# Changing a minibinder for an ArsR-type domain

The target was a bacterial HTH arsR-type domain-containing protein.

Target sequence: MTPIRRKKNDTHTRRAIMDLLKREGAQSAQQLAAELGVSAMAVRQHLYALEGQNMVTFTEAPRPRGRPEKQWQLTSGAASFFPDGHADLTVDLIGAMGEAFGSSGLKKLLSVRAQHQLEHYWGHLSRYKSLRRRLERLAELRTREGYMAEVLTDPDGALLFVENHCPICTAAASCTGLCGSELDVFRGVLGDLADVERCEHILNGDRRCVYRVQAKA

Starting minibinder: MSRAERLVDRAWRIVRDMGDDLDQDERLFADFFDDVLASGMPTPEEFQRLLEENDFPLDRFLQ

The predicted pose of the binder on its target:
Amino acid sequence: MTPIRRKKNDTHTRRAIMDLLKREGAQSAQQLAAELGVSAMAVRQHLYALEGQNMVTFTEAPRPRGRPEKQWQLTSGAASFFPDGHADLTVDLIGAMGEAFGSSGLKKLLSVRAQHQLEHYWGHLSRYKSLRRRLERLAELRTREGYMAEVLTDPDGALLFVENHCPICTAAASCTGLCGSELDVFRGVLGDLADVERCEHILNGDRRCVYRVQAKA
Amino acid sequence: MSRAERLVDRAWRIVRDMGDDLDQDERLFADFFDDVLASGMPTPEEFQRLLEENDFPLDRFLQ
């Protein structure tokens, strides 16, 4: 009887290599192989693949003969391989703020954040006197923040400011005031040129957020 | 020159040429040679045996 099970362990081995490098720091392929009970060849194949994905790199340590030994370590590119807790922490902090300071304290926090956003955007946008140019510039700023924003025109000639992604949606689902302050900020940067209303909203079940921007007569 | 001696000769040429153009098999081949050298001047036959134990594609490196 000959058990023939070898390919299933390649995915496990890749994971185990990443975990060992995270827990124990830089080490050689031979050290990893010894700890995992697999061949040095299998480990090196995974390491070279991970290097191609920018998840690992190496430095070299001298040895008595042969080329310097590669000491493999994680890069900052490996961060996405491991879970992070930023979204959960943000939700916890929002809840703690409400508990410690009540709804008026949370509203004050959101107001301070909205004022900082308004000041930041206005510093970049106030020079643009054309509504379309200002709105296109706002879309660029929001896209740098992860909102995948764009400017469209609806059939009656009004501009639509579209955000295809919400990079803070976990926090916004637990605190709808984050979305409310967004409308206030957009009204602040566009209000001399246009009226702004939200017409599609992710938290209402729409695929994306859409704002209708109507030039003032 | 024996097969084992040809493998060692090929390994020295790859290591000496340490360019950025090595493919994965060449990198692995050179890595195994470095391991052998670090363990203290093994015979060519020991190097060939190590490669065979790891199912290395020897024919490519015997040309």
């Amino acid at each position: 009887m000959t058990p023939i099970r070898r390919k299933k362990n390649d995915t496990h081995t890749r994971r185990a290599i990443m975990d060992l490098l995270k827990r124990e720091g830089a080490q050689s392929a031979q050290q990893l192989a010894a700890e995992l009970g697999v061949s040095a060849m299998a480990v090196r194949q995974h390491l070279y693949a991970l290097e191609g994905q920018n998840m690992v790199t190496f430095t070299e340590a001298p040895r008595p003969r042969g080329r310097p030994e590669k000491q493999w370590q994680l890069t900052s590119g490996a961060a996405s391989f491991f879970p992070d807790g930023h979204a959960d922490l943000t939700v916890d902090l929002i809840g703690a703020m409400g508990e410690a300071f009540g709804s008026s304290g949370l509203k004050k926090l959101l107001s301070v954040r909205a004022q900082h956003q308004l000041e930041h955007y206005w510093g970049h946008l106030s020079r643009y006197k054309s509504l379309r140019r200002r709105l296109e510039r706002l879309a660029e700023l929001r896209t740098r923040e992860g909102y995948m924003a764009e400017v469209l025109t609806d059939p009656d000639g009004a501009l639509l400011f579209v955000e295809n992604h919400c990079p803070i949606c976990t926090a916004a689902a637990s605190c709808t005031g984050l979305c409310g302050s967004e409308l206030d900020v957009f009204r602040g940067v566009l209000g001399d040129l246009a009226d702004v209303e939200r017409c599609e909203h992710i938290l209402n079940g729409d695929r994306r957020c859409v704002y209708r921007v109507q030039a003032k007569a | 020159m024996s097969r084992a001696e040809r493998l060692v000769d090929r390994a020295w040429r790859i290591v000496r040429d340490m360019g950025d153009d090595l493919d994965q098999d060449e990198r692995l081949f050179a890595d195994f040679f470095d391991d052998v050298l670090a363990s203290g001047m093994p015979t060519p036959e020991e190097f060939q045996r190590l490669l065979e134990e790891n199912d290395f594609p020897l024919d490519r490196f015997l040309q």

All structures and binding outcomes here were computed, and none was measured.

## Candidate 1

Isoleucine in place of Leu28, in the binder's second helix, raised predicted affinity. Both side chains lay against the target's Arg44, Gln45 and Tyr48, so branching nearer the backbone may simply fit this patch better. Nearby, binder Leu37 reached target Arg67, while binder Asp31 lost its salt bridge to that arginine. Ile28 was kept.

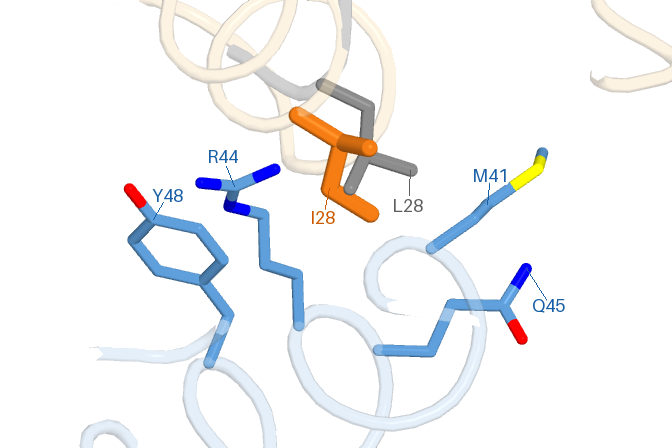
Isoleucine in place of Leu28 near target Met41, Arg44, Gln45 and Tyr48, with the old side chain gray, the new one orange and target residues blue. Only one of the repeated predictions is pictured each time, with dashes for its possible hydrogen bonds; the text goes by what most predictions agree on, which may be fewer bonds.

## Candidate 2

Tyrosine replaced Val15 in the first helix, while glutamate replaced Phe32 and serine replaced Asp35 in the second. Predicted affinity fell sharply, and the complex could not be modelled reliably. Val15 had rested on target Arg67, and Phe32 had grazed Arg44. Asp35 had formed salt bridges with target Arg44 and Arg63 and a hydrogen bond with Gln30. Losing its charge is a plausible cause, though no change was tested alone. All three were dropped.

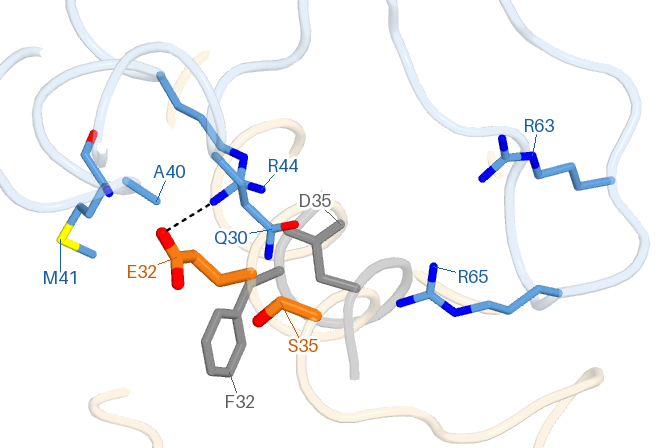
Serine in place of Asp35 and glutamate in place of Phe32, near target Gln30, Met41, Arg44 and Arg63.

## Candidate 3

Tryptophan in place of Ile28 was expected to hurt greatly, and isoleucine stayed. No dependable binding arrangement emerged. Leucine and isoleucine had both fitted against target Arg44, Gln45 and Tyr48, so the broad, rigid indole ring was probably too large.

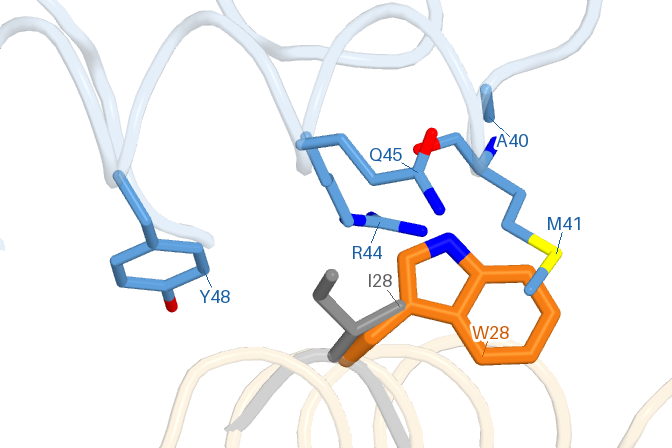
Tryptophan in place of Ile28, overlaid on the earlier complex beside target Arg44, Gln45 and Tyr48.

## Candidate 4

With tyrosine in place of Phe32, predicted affinity rose. Phenylalanine had only brushed target Arg44, whereas tyrosine settled against target Ala40 and Met41 and hydrogen-bonded to the latter's backbone. Binder Ile28 also reached that methionine. Better nonpolar packing, the hydrogen bond or both could explain the gain. This became the best design so far.

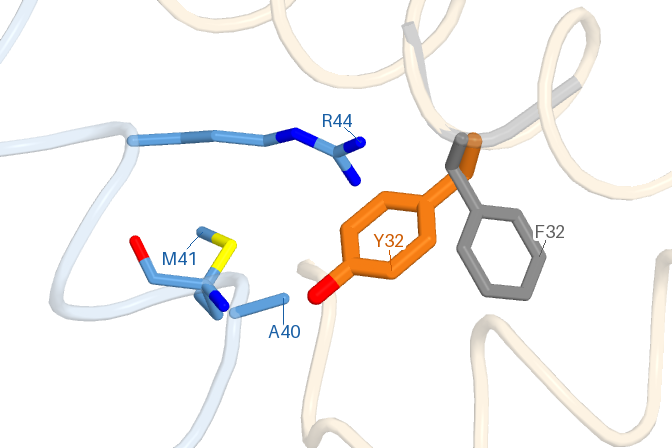
Tyrosine in place of Phe32, with target Ala40, Met41 and Arg44.

## Candidate 5

Serine in place of Asp23, in the loop before the second helix, brought a large drop in predicted affinity and was discarded. Neither residue consistently touched the target. Elsewhere, binder Ile28 left target Met41 and binder Leu37 left target Arg67. Aspartate can stabilize the start of a helix, but so can serine, and the cause remained unclear.

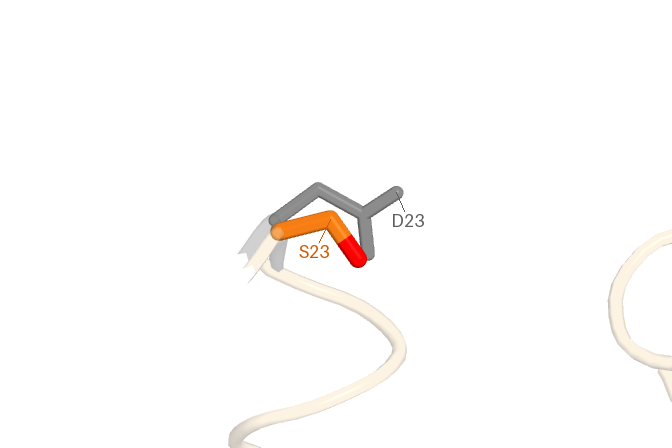
Serine in place of Asp23, with no target residue near enough to show.

## Candidate 6

Predicted affinity fell steeply with glutamate in place of Leu50, in the third helix. Neither side chain held a contact with the target, so the effect was probably indirect. Binder Tyr32 lost its hydrogen bond to target Met41, and binder Asp35 moved near target Glu69, another negative charge. Leucine was retained.

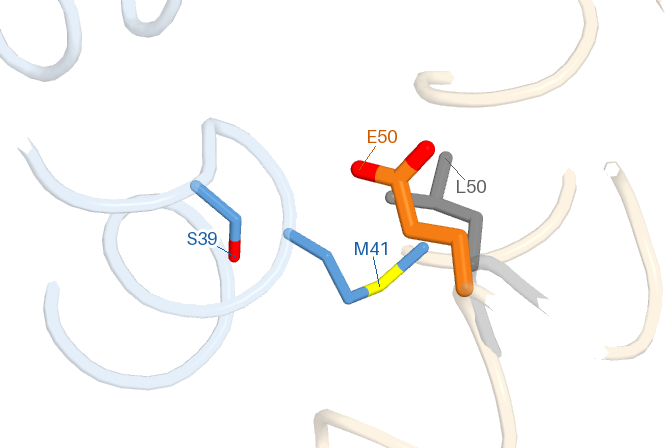
Glutamate in place of Leu50 near target Ser39 and Met41, with the old binder overlaid on the new complex.

## Candidate 7

Aspartate in place of Gln63, the binder's last residue, was expected to hurt badly and was set aside. This position stayed off the interface in both forms. Binder Tyr32 again lost its hydrogen bond and Leu37 slipped off target Arg67, but the contacts did not reveal why.

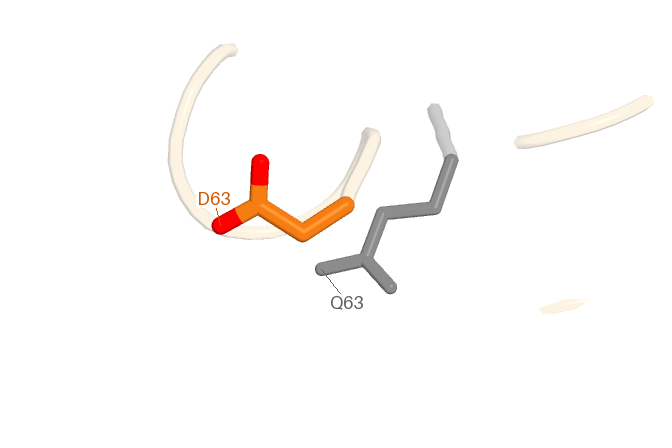
Aspartate in place of Gln63, with no target residue within drawing range.

## Candidate 8

This candidate combined phenylalanine in place of Tyr32, glutamate in place of the binder's loop residue Met41, and glutamate in place of Leu50. Predicted affinity rose, and all three were carried forward.

Phe32 lacked tyrosine's hydrogen bond but now held the same packing against target Ala40 and Met41, suggesting that the hydroxyl was dispensable. Binder Glu41 made no lasting contact, Glu50 skimmed target Gln30, and binder Asn54 gained a hydrogen bond to the backbone of target Ala40. Glu50 alone had been predicted to hurt, so context evidently mattered, and no single change could take the credit.

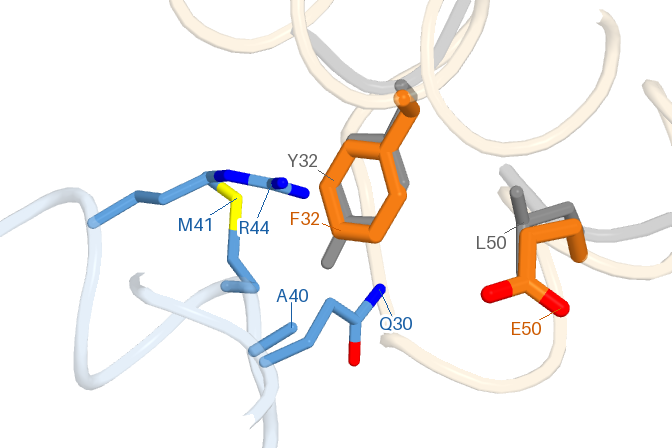
Phenylalanine in place of Tyr32 and glutamate in place of Leu50, near target Gln30, Ala40, Met41 and Arg44.

## Candidate 9

Phenylalanine replaced Val8 in the first helix, serine replaced Asp23 and aspartate replaced Gln63. Predicted affinity was essentially unchanged, and the best design so far stood. None of these positions engaged the target, although binder Pro57 reached target Met41. The last two changes had each been costly on an earlier design, so their penalties seemed to depend on the surrounding sequence.

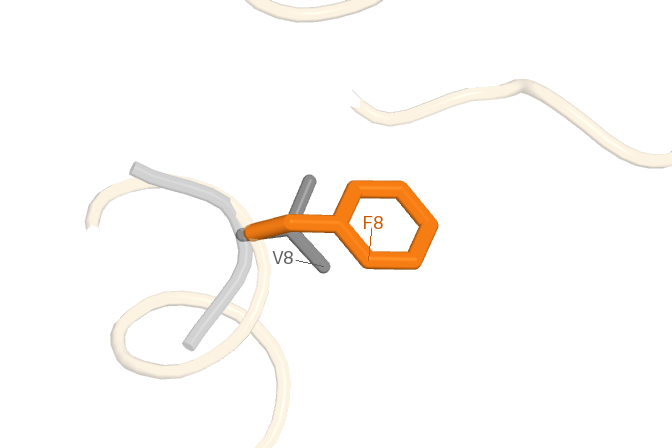
Phenylalanine in place of Val8, with no target residue close enough to show.

## Candidate 10

Tyrosine in place of Ala38, late in the second helix, sent predicted affinity far down. Alanine's methyl group had sat against Arg63 in a target loop, and with tyrosine the binder could not be placed with confidence. There was probably no room for a ring so close to that loop. Alanine stayed.

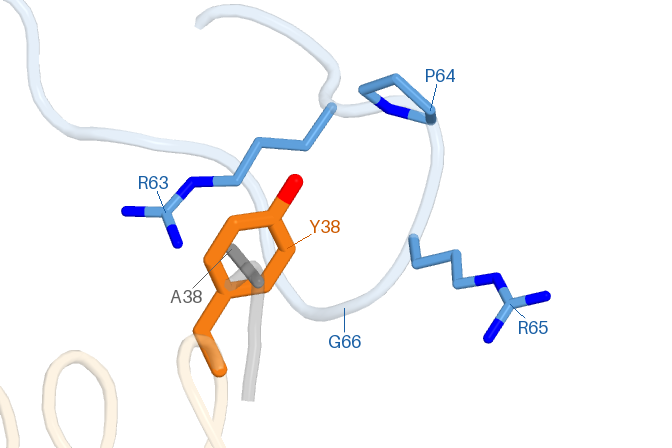
Tyrosine in place of Ala38, beside target Arg63, Pro64, Arg65 and Gly66.

## Candidate 11

Tyrosine in place of Leu58, in the binder's tail, was expected to hurt and was not adopted. Neither residue bore directly on the target. Binder Asp31 and Asp34 gained polar contacts with target Arg67, but Ile28 lost target Met41, and Phe32 lost both it and Ala40. The lost nonpolar packing may have outweighed the polar gains.

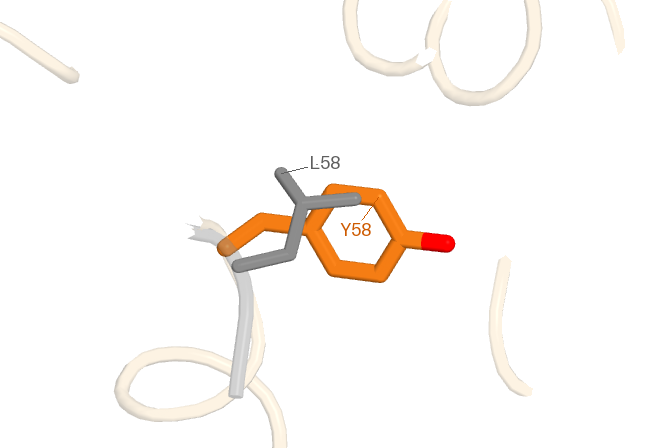
Tyrosine in place of Leu58, with no target residue near enough to draw.

## Candidate 12

Valine in place of Asp31, midway along the second helix, lowered predicted affinity drastically. No trustworthy complex was obtained. Aspartate had formed salt bridges with target Arg44 and Lys70 and a hydrogen bond with Tyr48. Valine can do neither, which likely left those groups without a partner. Asp31 was retained.

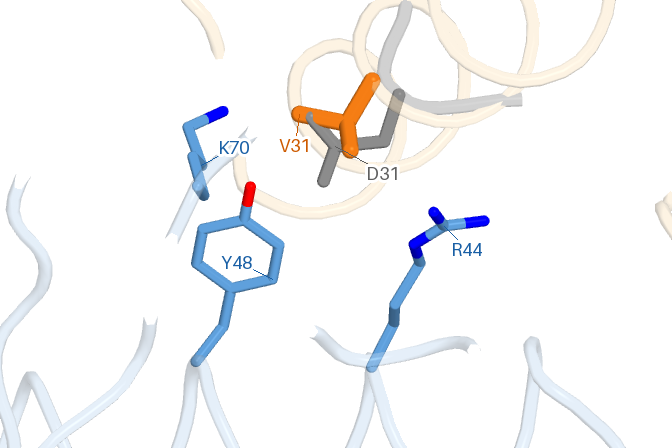
Valine in place of Asp31, overlaid on the earlier complex with target Arg44, Tyr48 and Lys70.

## Candidate 13

Phenylalanine in place of Val8, proline in place of the loop residue Met18, and tyrosine in place of Leu58 together raised predicted affinity. This became the best design so far.

None of the three made a sustained target contact. However, binder Asp34 gained a backbone hydrogen bond to target Arg63, Leu37 returned to target Arg67, and Asp35 moved away from target Glu69. Phe32 also kept the packing it had lost with Tyr58 alone. Proline may have stiffened its loop, but its contribution was never isolated.

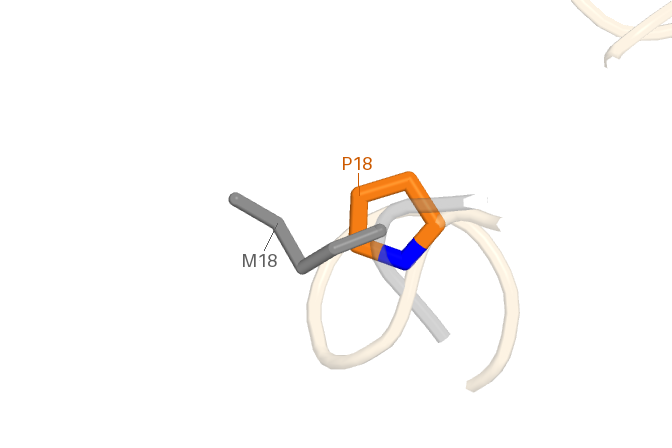
Proline in place of Met18, with no target residue close enough to appear.

## Candidate 14

Serine replaced Val15, alanine replaced Phe32, and glutamate replaced the binder's Ser39 at the end of the second helix. The set was expected to hurt severely and was dropped. Ser15 kept only a faint touch on target Arg67, and Ala32 could not cover target Ala40 and Met41 as the ring had. Glu39 merely grazed target Gln30 and Arg65. Lost nonpolar surface is a likely explanation, though the changes could not be separated.

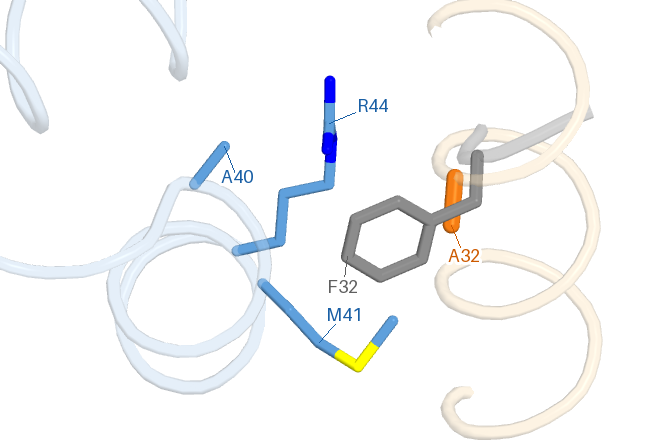
Alanine in place of Phe32, with target Ala40, Met41 and Arg44.

## Candidate 15

Predicted affinity fell with leucine in place of Phe32, so phenylalanine stayed. Leucine no longer covered target Ala40 and Met41 and only brushed Arg44. Binder Asp34 and Asp35 also lost their hydrogen bond and salt bridge, respectively, to target Arg63. Being hydrophobic was apparently not enough here, and an aromatic ring's reach and flat face seemed to matter.

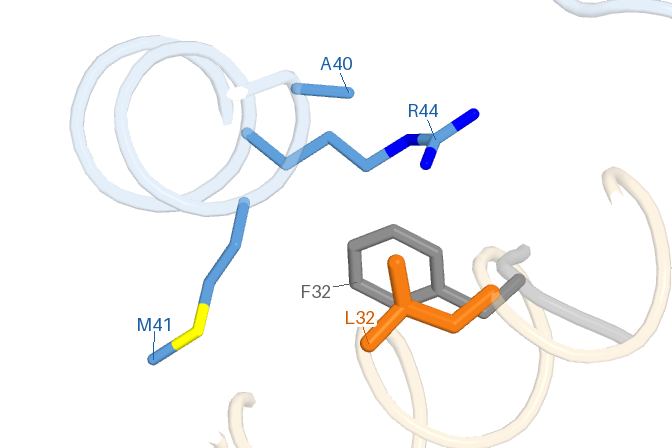
Leucine in place of Phe32, beside target Ala40, Met41 and Arg44.

## What the predictions favor

Candidate 13 was the best overall, with a confidently modelled interface and far higher predicted affinity than the starting design. It carried Phe8, Pro18, Ile28, Glu41, Glu50 and Tyr58 as its changes.

Final minibinder: MSRAERLFDRAWRIVRDPGDDLDQDERIFADFFDDVLASGEPTPEEFQRELEENDFPYDRFLQ

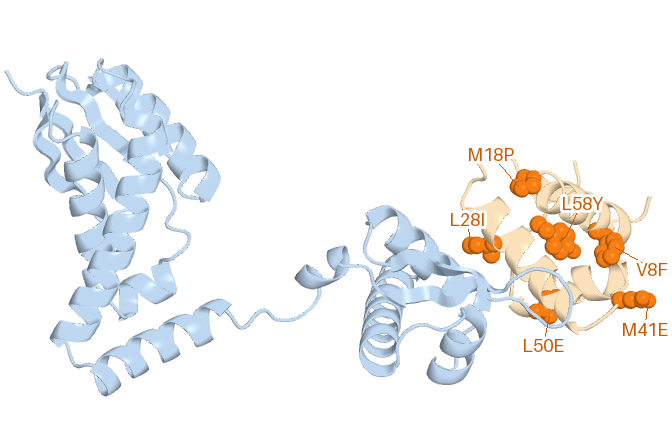
The whole final complex, with the target pale blue, the binder pale orange and side chains that differ from the start as orange spheres.

The predictions favored an interface carried by the binder's second helix, with acidic side chains facing the target's positive charges. Binder Asp31 paired with Arg44 and Lys70, Asp34 with Arg67, and Asp35 with Arg44 and Arg63. Of these, only Asp31 was tested alone. Binder Arg27 supplied the opposite charge for target Glu51 and joined Gln24 against target Tyr48.

The nonpolar contacts called for matching sizes: isoleucine at binder position 28 against target Arg44, Gln45 and Tyr48, an aromatic ring at 32 over Ala40 and Met41, and a small residue at 38 beside Arg63. Binder Val15 and Leu37 on target Arg67, and Phe56 on target Met41, completed the interface.

The predictions argued against bulky rings at binder positions 28 and 38, a nonpolar replacement for Asp31, and a smaller, nonaromatic residue at 32. Changes away from the interface were best judged in combination, since their predicted effects shifted with the rest of the sequence.